# Side-chain substitutions in a minibinder against an archaeal Jab1/MPN protein

The target was an archaeal protein annotated as a proteasome lid subunit RPN8/RPN11 containing a Jab1/MPN domain; the sequence used may be only one domain of it. Its site combined an N-terminal helix, a strand with its adjoining loop, and an acidic loop leading into a C-terminal helix.

Target sequence: MNKNIEIEKGTLEFILEIGKSAYPKEMVGLLTTKDKVISDVILVPGTFTSEVNAIMRLDMLPVGMNVIGSVHSHPSGNTRPSEADKQMFSKNGKIHIITGSPFKWGDWSFYDKQAKEISLKVVEGDEDDTWSEEIKWLKENIEE

Starting minibinder, 86 residues: MKPLSSLKSKDLIMFANAFFEDPPDPNSDEIEITLIAGIYDRVSGKLYTLEEEVEVPKGDKNATLKPILEFLEAAQDLAKEIKRRN

Structure prediction before any mutation:
Amino acid sequence: MNKNIEIEKGTLEFILEIGKSAYPKEMVGLLTTKDKVISDVILVPGTFTSEVNAIMRLDMLPVGMNVIGSVHSHPSGNTRPSEADKQMFSKNGKIHIITGSPFKWGDWSFYDKQAKEISLKVVEGDEDDTWSEEIKWLKENIEE
Amino acid sequence: MKPLSSLKSKDLIMFANAFFEDPPDPNSDEIEITLIAGIYDRVSGKLYTLEEEVEVPKGDKNATLKPILEFLEAAQDLAKEIKRRN
């Protein structure tokens, strides 16, 4: 029943940095996978610069993304889920991450859909730092 | 539309997304798009962000894709500059 879902080290590092940058406000994101590895976080507008966090809207996600769950931060540093968190987990995805102040390495907890604490293996990911494929696609899809 | 995605290397973690106004204003011929990108420099520990709002005519694919392309090119230029400094 349970899949062996892994998470990229770089994705955890990013989640921690975003939580730190948003503090004392909460960050919220969706987790997506590539080849059963959590490798992407989709952030809503205003995460970095607004006091208002937008509710994540699955109907706004690009076609073809494999959303597996959610991440959010607790500025208090307590990474246990609230009752509202547990309700959200039960309705939204399979894996959930809560990070907390001071957002150092290890300042997170992983949960399943029932808000039971789980462990994920941390792995290194593939390297890429250019959007060349995306830019090519956009140029090819602009007519004139 | 093809999804924008995160990219990771030894030096950088990068992401970009486009978000469309939902629900659209039924009294407007335009739709607002919010473009967001971030580049985390793993060498310096610094996060760089870009955010832009644009209005585009409803149903006009070219008018929608052009600002997304320009934004992503600007974000890519920023990533190249960050790598050059490292």

All structures and binding effects described here, however plausible, were computed rather than measured. Each design was made from the parent sequence, meaning the best one found up to that point.

## Design 1: S5→Q/M14→I/R42→E

Binder S5 hydrogen-bonded to target W131 and E134, M14 rested against target D129 and W131, and R42 formed a salt bridge with target E13. The bottom line was much poorer predicted binding. The complex could not be modelled reliably. Placing a negative charge near target E13 may have hurt, but that substitution was not tested alone.

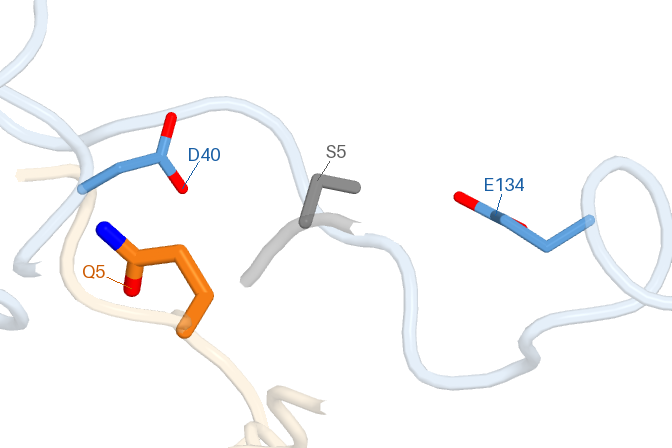
S5→Q overlaid on the parent pose near target D40 and E134, with the old side chain gray, the new one orange and target residues blue. Throughout, dashed lines are the polar contacts of just the one model drawn; a bond that most other predictions lack is treated as absent in the text.

## Design 2: S6→K/F19→L/I68→R

Binder S6 hydrogen-bonded to target S39 and D40, F19 covered target I42 through P45 and M60, and I68 touched target L138. With these substitutions, predicted affinity rose, and this design became the parent sequence.

K6 formed salt bridges with target D40 and D128 and backbone hydrogen bonds with T130. R68 paired with target E134 while still touching L138. L19 kept only target P45, and binder K2 and S5 lost earlier contacts. Positive charges facing an acidic surface probably helped, though the three effects could not be separated here.

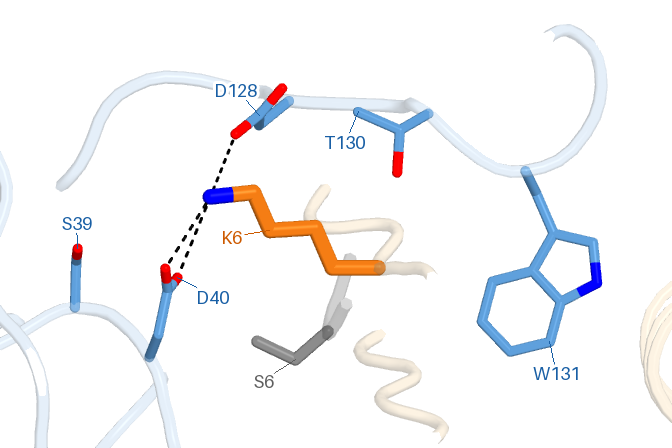
S6→K beside target S39, D40, D128, T130 and W131.

## Design 3: K6→H/T34→W/I36→L

Binder K6 bridged target D40 and D128. On the third strand, T34 and I36 met target P45, with I36 also reaching L43. What these substitutions did to predicted binding was weaken it greatly, leaving no trustworthy arrangement. Histidine, shorter and mostly neutral, may have replaced lysine poorly, or tryptophan may have crowded the target loop.

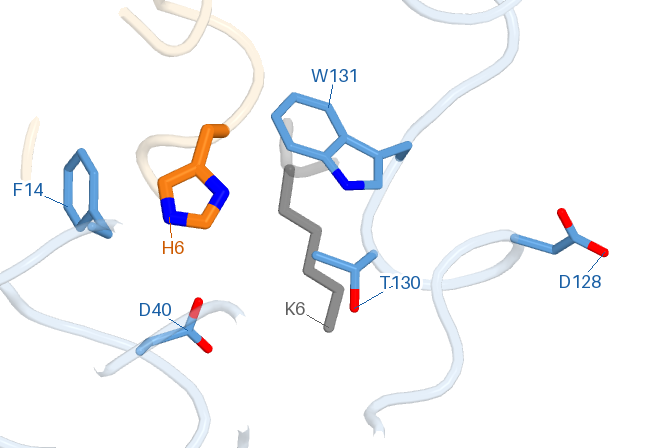
K6→H among target F14, D40, D128, T130 and W131.

## Design 4: L69→V

L69, on the binder's helix, nestled among target I135, L138, K139 and I142. For this binder, valine severely hindered predicted binding, and no dependable complex emerged. Valine is shorter and less suited to helices, so it probably filled this hydrophobic patch less well.

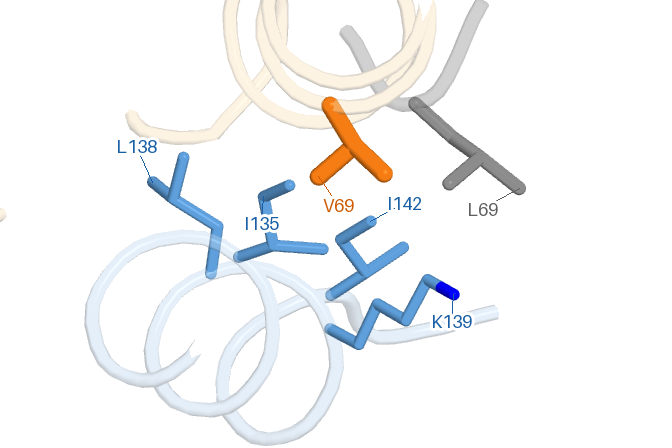
L69→V facing target I135, L138, K139 and I142.

## Design 5: N17→Y

N17, on the binder's second strand, touched target I42 and L43 and hydrogen-bonded to the L43 backbone. N17→Y likely disfavored complex formation, by a large computed margin. Tyrosine retained only target I42, and binder M1, P3 and K6 also lost contacts. A small amide apparently suited the target backbone better than a bulky ring.

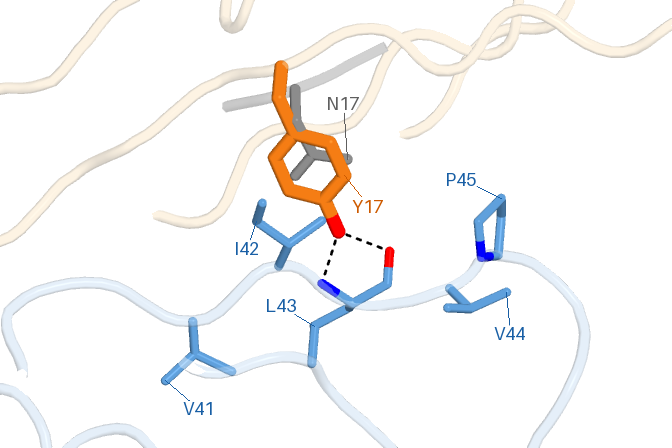
N17→Y alongside target V41 through P45.

## Design 6: K66→M

K66, on the binder's helix, only grazed target I142. The consequence of K66→M was greatly weakened predicted binding, with no reliable placement on the target. So marginal a contact did not explain the loss.

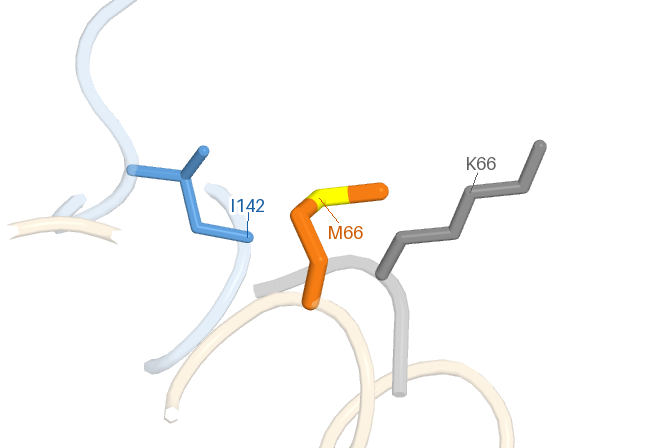
K66→M near target I142.

## Design 7: M14→W

M14, on the binder's second strand, lay against target W131. The bottom line on M14→W was far poorer predicted binding. The bound geometry was uncertain, but a rigid indole may not have fitted where flexible methionine did.

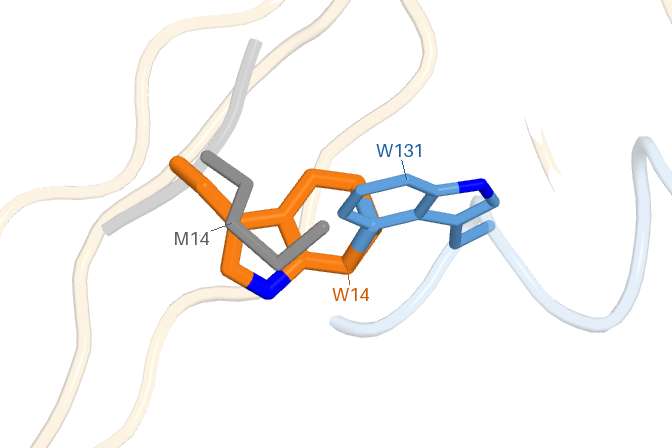
M14→W next to target W131.

## Design 8: F15→E/K66→Q/L69→F

Binder F15 touched target F14 and D40, K66 brushed target I142, and L69 sat against the target's C-terminal helix. With the binder modified this way, its computed affinity fell steeply.

F69 kept leucine's partners, and Q66 rested on target I142. E15 touched target F14 and V41 but brought its negative charge close to D40, while binder S5 lost its hydrogen bonds to target T130. Repulsion was a plausible cause, although the helix substitutions could have contributed.

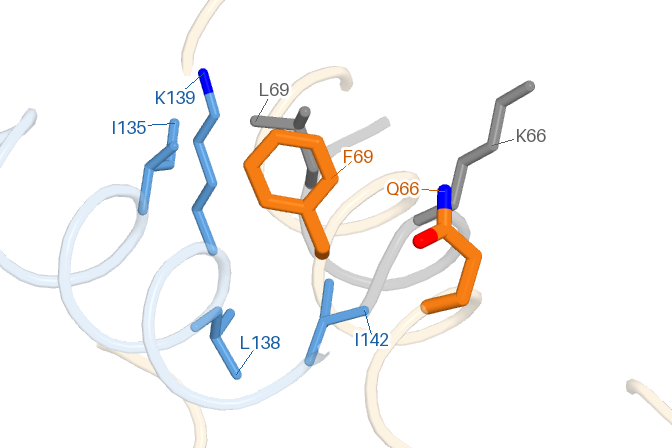
L69→F and K66→Q opposite target I135, L138, K139 and I142.

## Design 9: L65→Y

L65, on the binder's helix, contacted target W137, L138, N141 and I142. What L65→Y did to modelled binding was weaken it sharply. No credible pose resulted, perhaps because the long, polar-tipped ring fitted poorly between the helices.

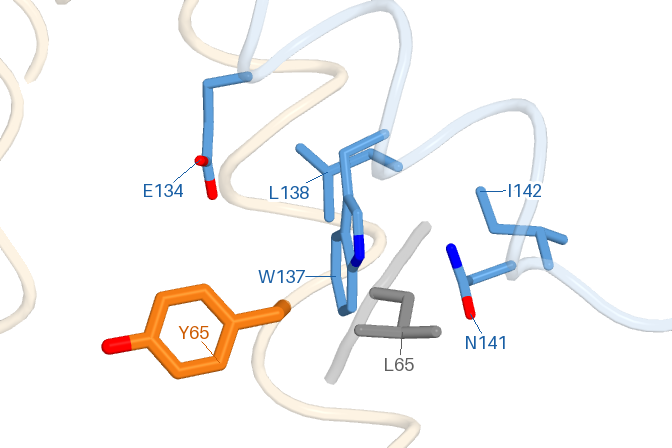
L65→Y overlaid on the parent pose beside target E134, W137, L138, N141 and I142.

## Design 10: L7→F/L19→M/L69→Y

Binder L7 touched target D129, L19 met target P45, and L69 occupied the patch around target I135 and L138. For this binder, the combination greatly hindered predicted binding, and the interface could not be resolved. Tyrosine may have been too large at position 69, but the blame could not be assigned.

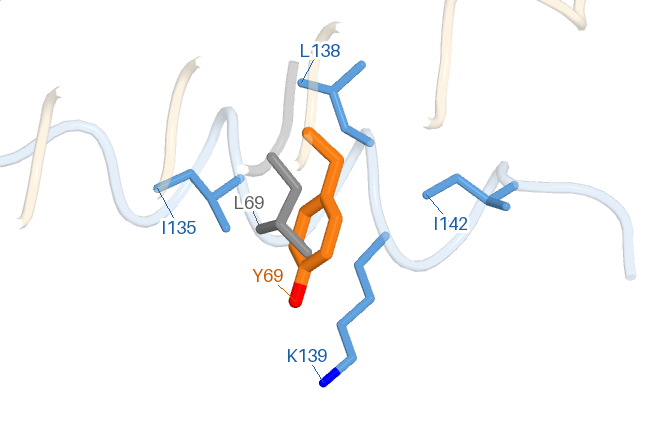
L69→Y facing target I135, L138, K139 and I142.

## Design 11: L47→Y/E51→F/L72→R

Binder L47 leaned on target E17 and I18, and E51 skimmed target P45 and G46. L72 contacted target W131, E134 and I135, with a backbone hydrogen bond to W131. These substitutions were predicted to strongly disfavor complex formation. No reliable structure was obtained; burying arginine's charge against target W131 and I135 was one possible cost.

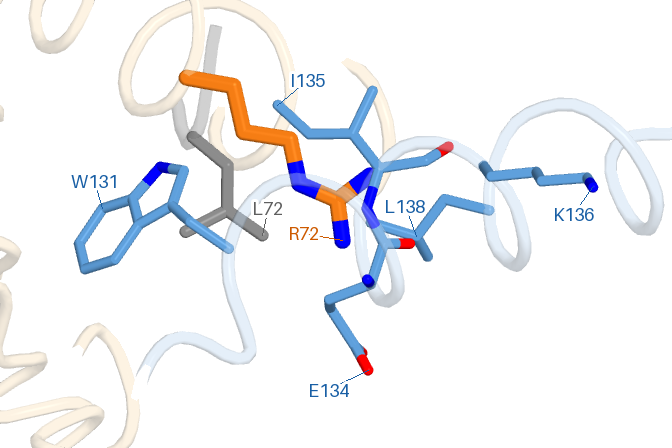
L72→R overlaid on the parent pose near target W131, E134, I135, K136 and L138.

## Design 12: N17→E/I36→L/L65→I

Binder N17 hydrogen-bonded to the backbone of target L43, I36 touched target L43 and P45, and L65 met the target's C-terminal helix. The consequence was much weaker predicted binding, without a dependable pose. Glutamate lacks asparagine's hydrogen-bond donor, and exchanging leucine and isoleucine moves a branch point, so any of these might have spoiled the fit.

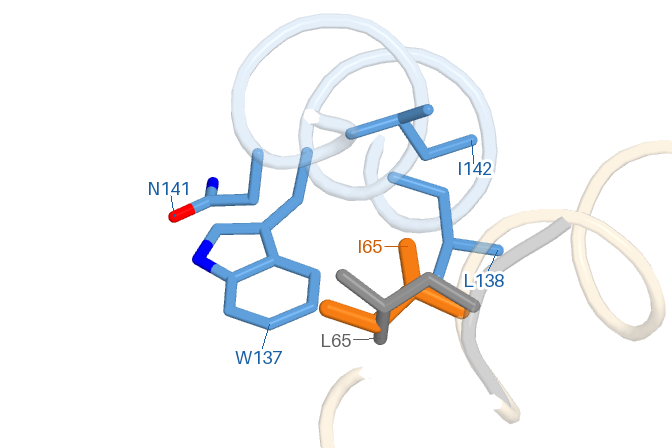
L65→I overlaid on the parent pose beside target W137, L138, N141 and I142.

## Design 13: L19→F

L19, on the binder's second strand, reached only target P45. The bottom line on L19→F was greatly improved predicted binding, and this design became the parent sequence.

The restored phenylalanine spread across target I42, L43, V44, P45, F48 and I55. Binder Y40 and L47 gained contacts on the target's N-terminal helix, while M1 and P3 gave up contacts elsewhere. The broad ring probably covered hydrophobic surface that leucine could not, suggesting that design 2 had advanced despite F19→L.

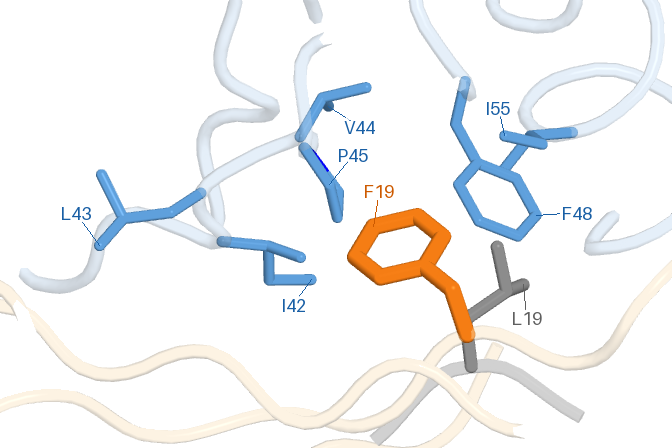
L19→F among target I42, L43, V44, P45, F48 and I55.

## Design 14: M1→I

M1, at the binder's N-terminus, rested on target I42. With isoleucine there, predicted affinity fell a long way. I1 touched target I55 instead, and binder F19 lost its own contact with I55. The new side chain may have competed with the ring for that surface.

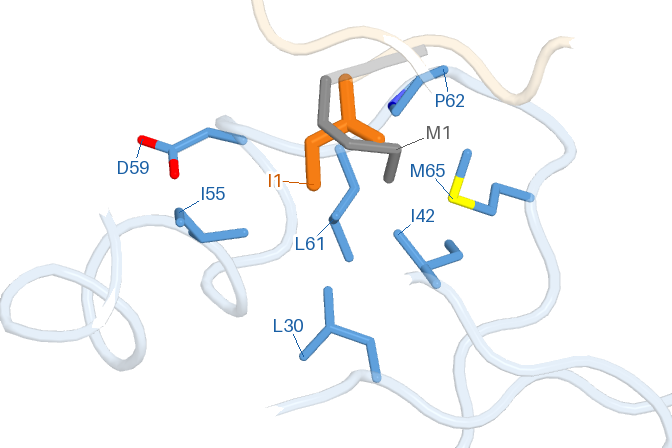
M1→I near target L30, I42, I55, D59, L61, P62 and M65.

## Design 15: G45→I

G45, on the binder's fourth strand, made glancing contact with target E17. What G45→I did to predicted binding was weaken it drastically, leaving the binder's placement uncertain. There may have been no room for a side chain, or the backbone may have needed a conformation that favors glycine.

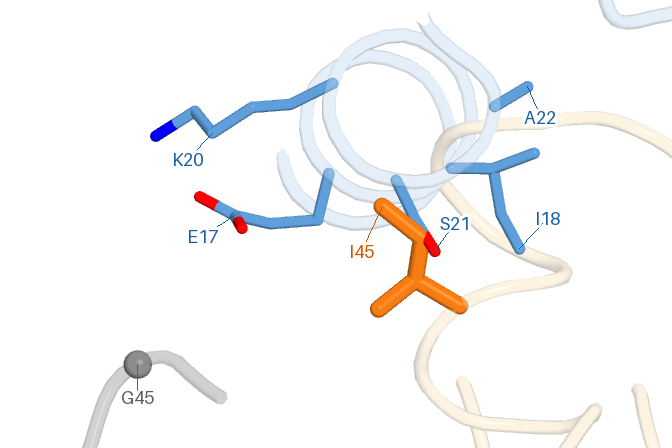
G45→I overlaid on the parent pose beside target E17, I18, K20, S21 and A22.

## Design 16: F15→M

F15, on the binder's second strand, lay against target F14, D40 and V41. For this binder, F15→M strongly hindered computed binding. Methionine kept the same partners, although binder P3 lost target M65 and S5 lost its hydrogen bonds to target T130. The local contacts did not explain the drop, but a flat ring may have fitted more snugly.

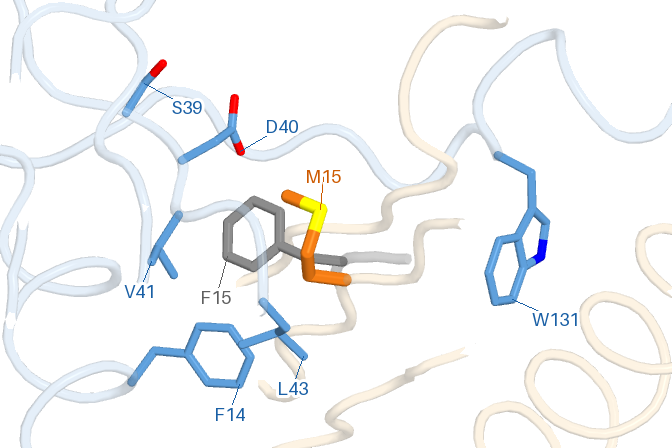
F15→M among target F14, S39, D40, V41, L43 and W131.

## Design 17: L7→K

L7, on the binder's first strand, touched target D129. L7→K likely disfavored complex formation, and the predicted loss was large. Lysine found no stable partner and the binder shifted, losing contacts at M1, P3 and S5 while gaining others at K10 and I39. Leucine may have helped position this strand, a role that lysine did not fill despite the nearby acids.

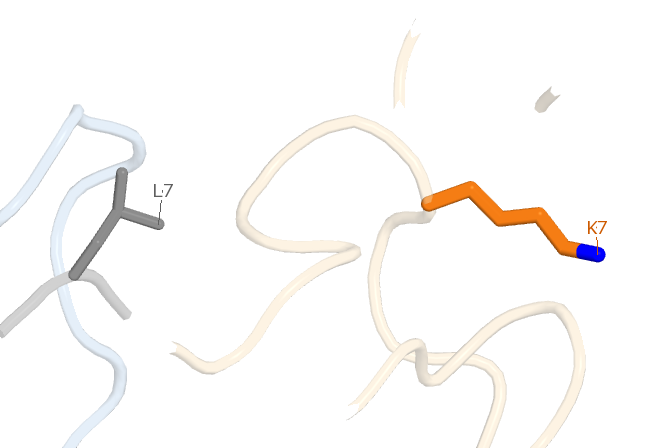
L7→K with the parent binder overlaid on the new pose and no target residue close enough to draw.

## Design 18: K2→I/L47→A/T49→I

Binder K2 had no persistent partner, L47 touched target F14, E17 and I18, and T49 just reached target I18. The consequence was roughly preserved predicted binding, so the parent sequence was retained.

I2 remained unengaged. A47 lost target F14 but made a backbone hydrogen bond to target S21, and I49 settled against target I18 and A22. Gains and losses along the fourth strand may have cancelled.

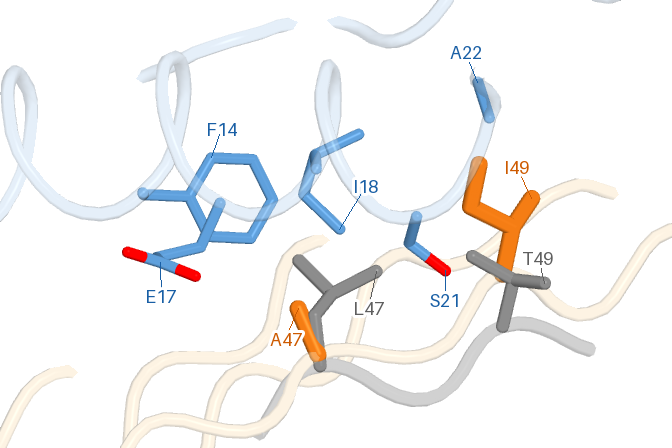
L47→A and T49→I beside target F14, E17, I18, S21 and A22.

## The final sequence and the target's preferences

Design 13 was the best overall: MKPLSKLKSKDLIMFANAFFEDPPDPNSDEIEITLIAGIYDRVSGKLYTLEEEVEVPKGDKNATLKPRLEFLEAAQDLAKEIKRRN

With F19 restored, it differed from the start only by S6→K/I68→R, and its predicted binding was far better. The credit belonged to the pair, since neither was tested alone.

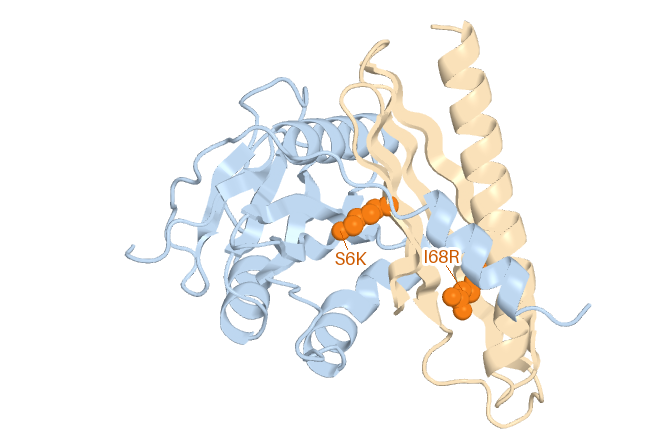
The whole final complex, with the target pale blue, the binder pale orange and the side chains of S6→K/I68→R as orange spheres.

The predictions favored long, positive side chains where they could reach target acids: binder K6 beside D40 and D128, and binder R68 beside E134. On the binder's sheet, they favored phenylalanine at 19 over the patch around target P45, phenylalanine at 15 against target F14, flexible methionine at 14 against target W131, and a small amide at 17 for the backbone of target L43. Binder leucines 65, 69 and 72 carried the hydrophobic contact with the target's C-terminal helix.

They disfavored extra bulk at binder positions 14, 17, 45 and 65, a shorter side chain at 69, loss of either phenylalanine ring, and lysine at 7. Acids at 15 or 42 and arginine at 72 were suspect, though tried only in combinations. Even the lightly engaged M1 and K66 were preferred to their replacements, so sparse contact did not mean a position was free to change.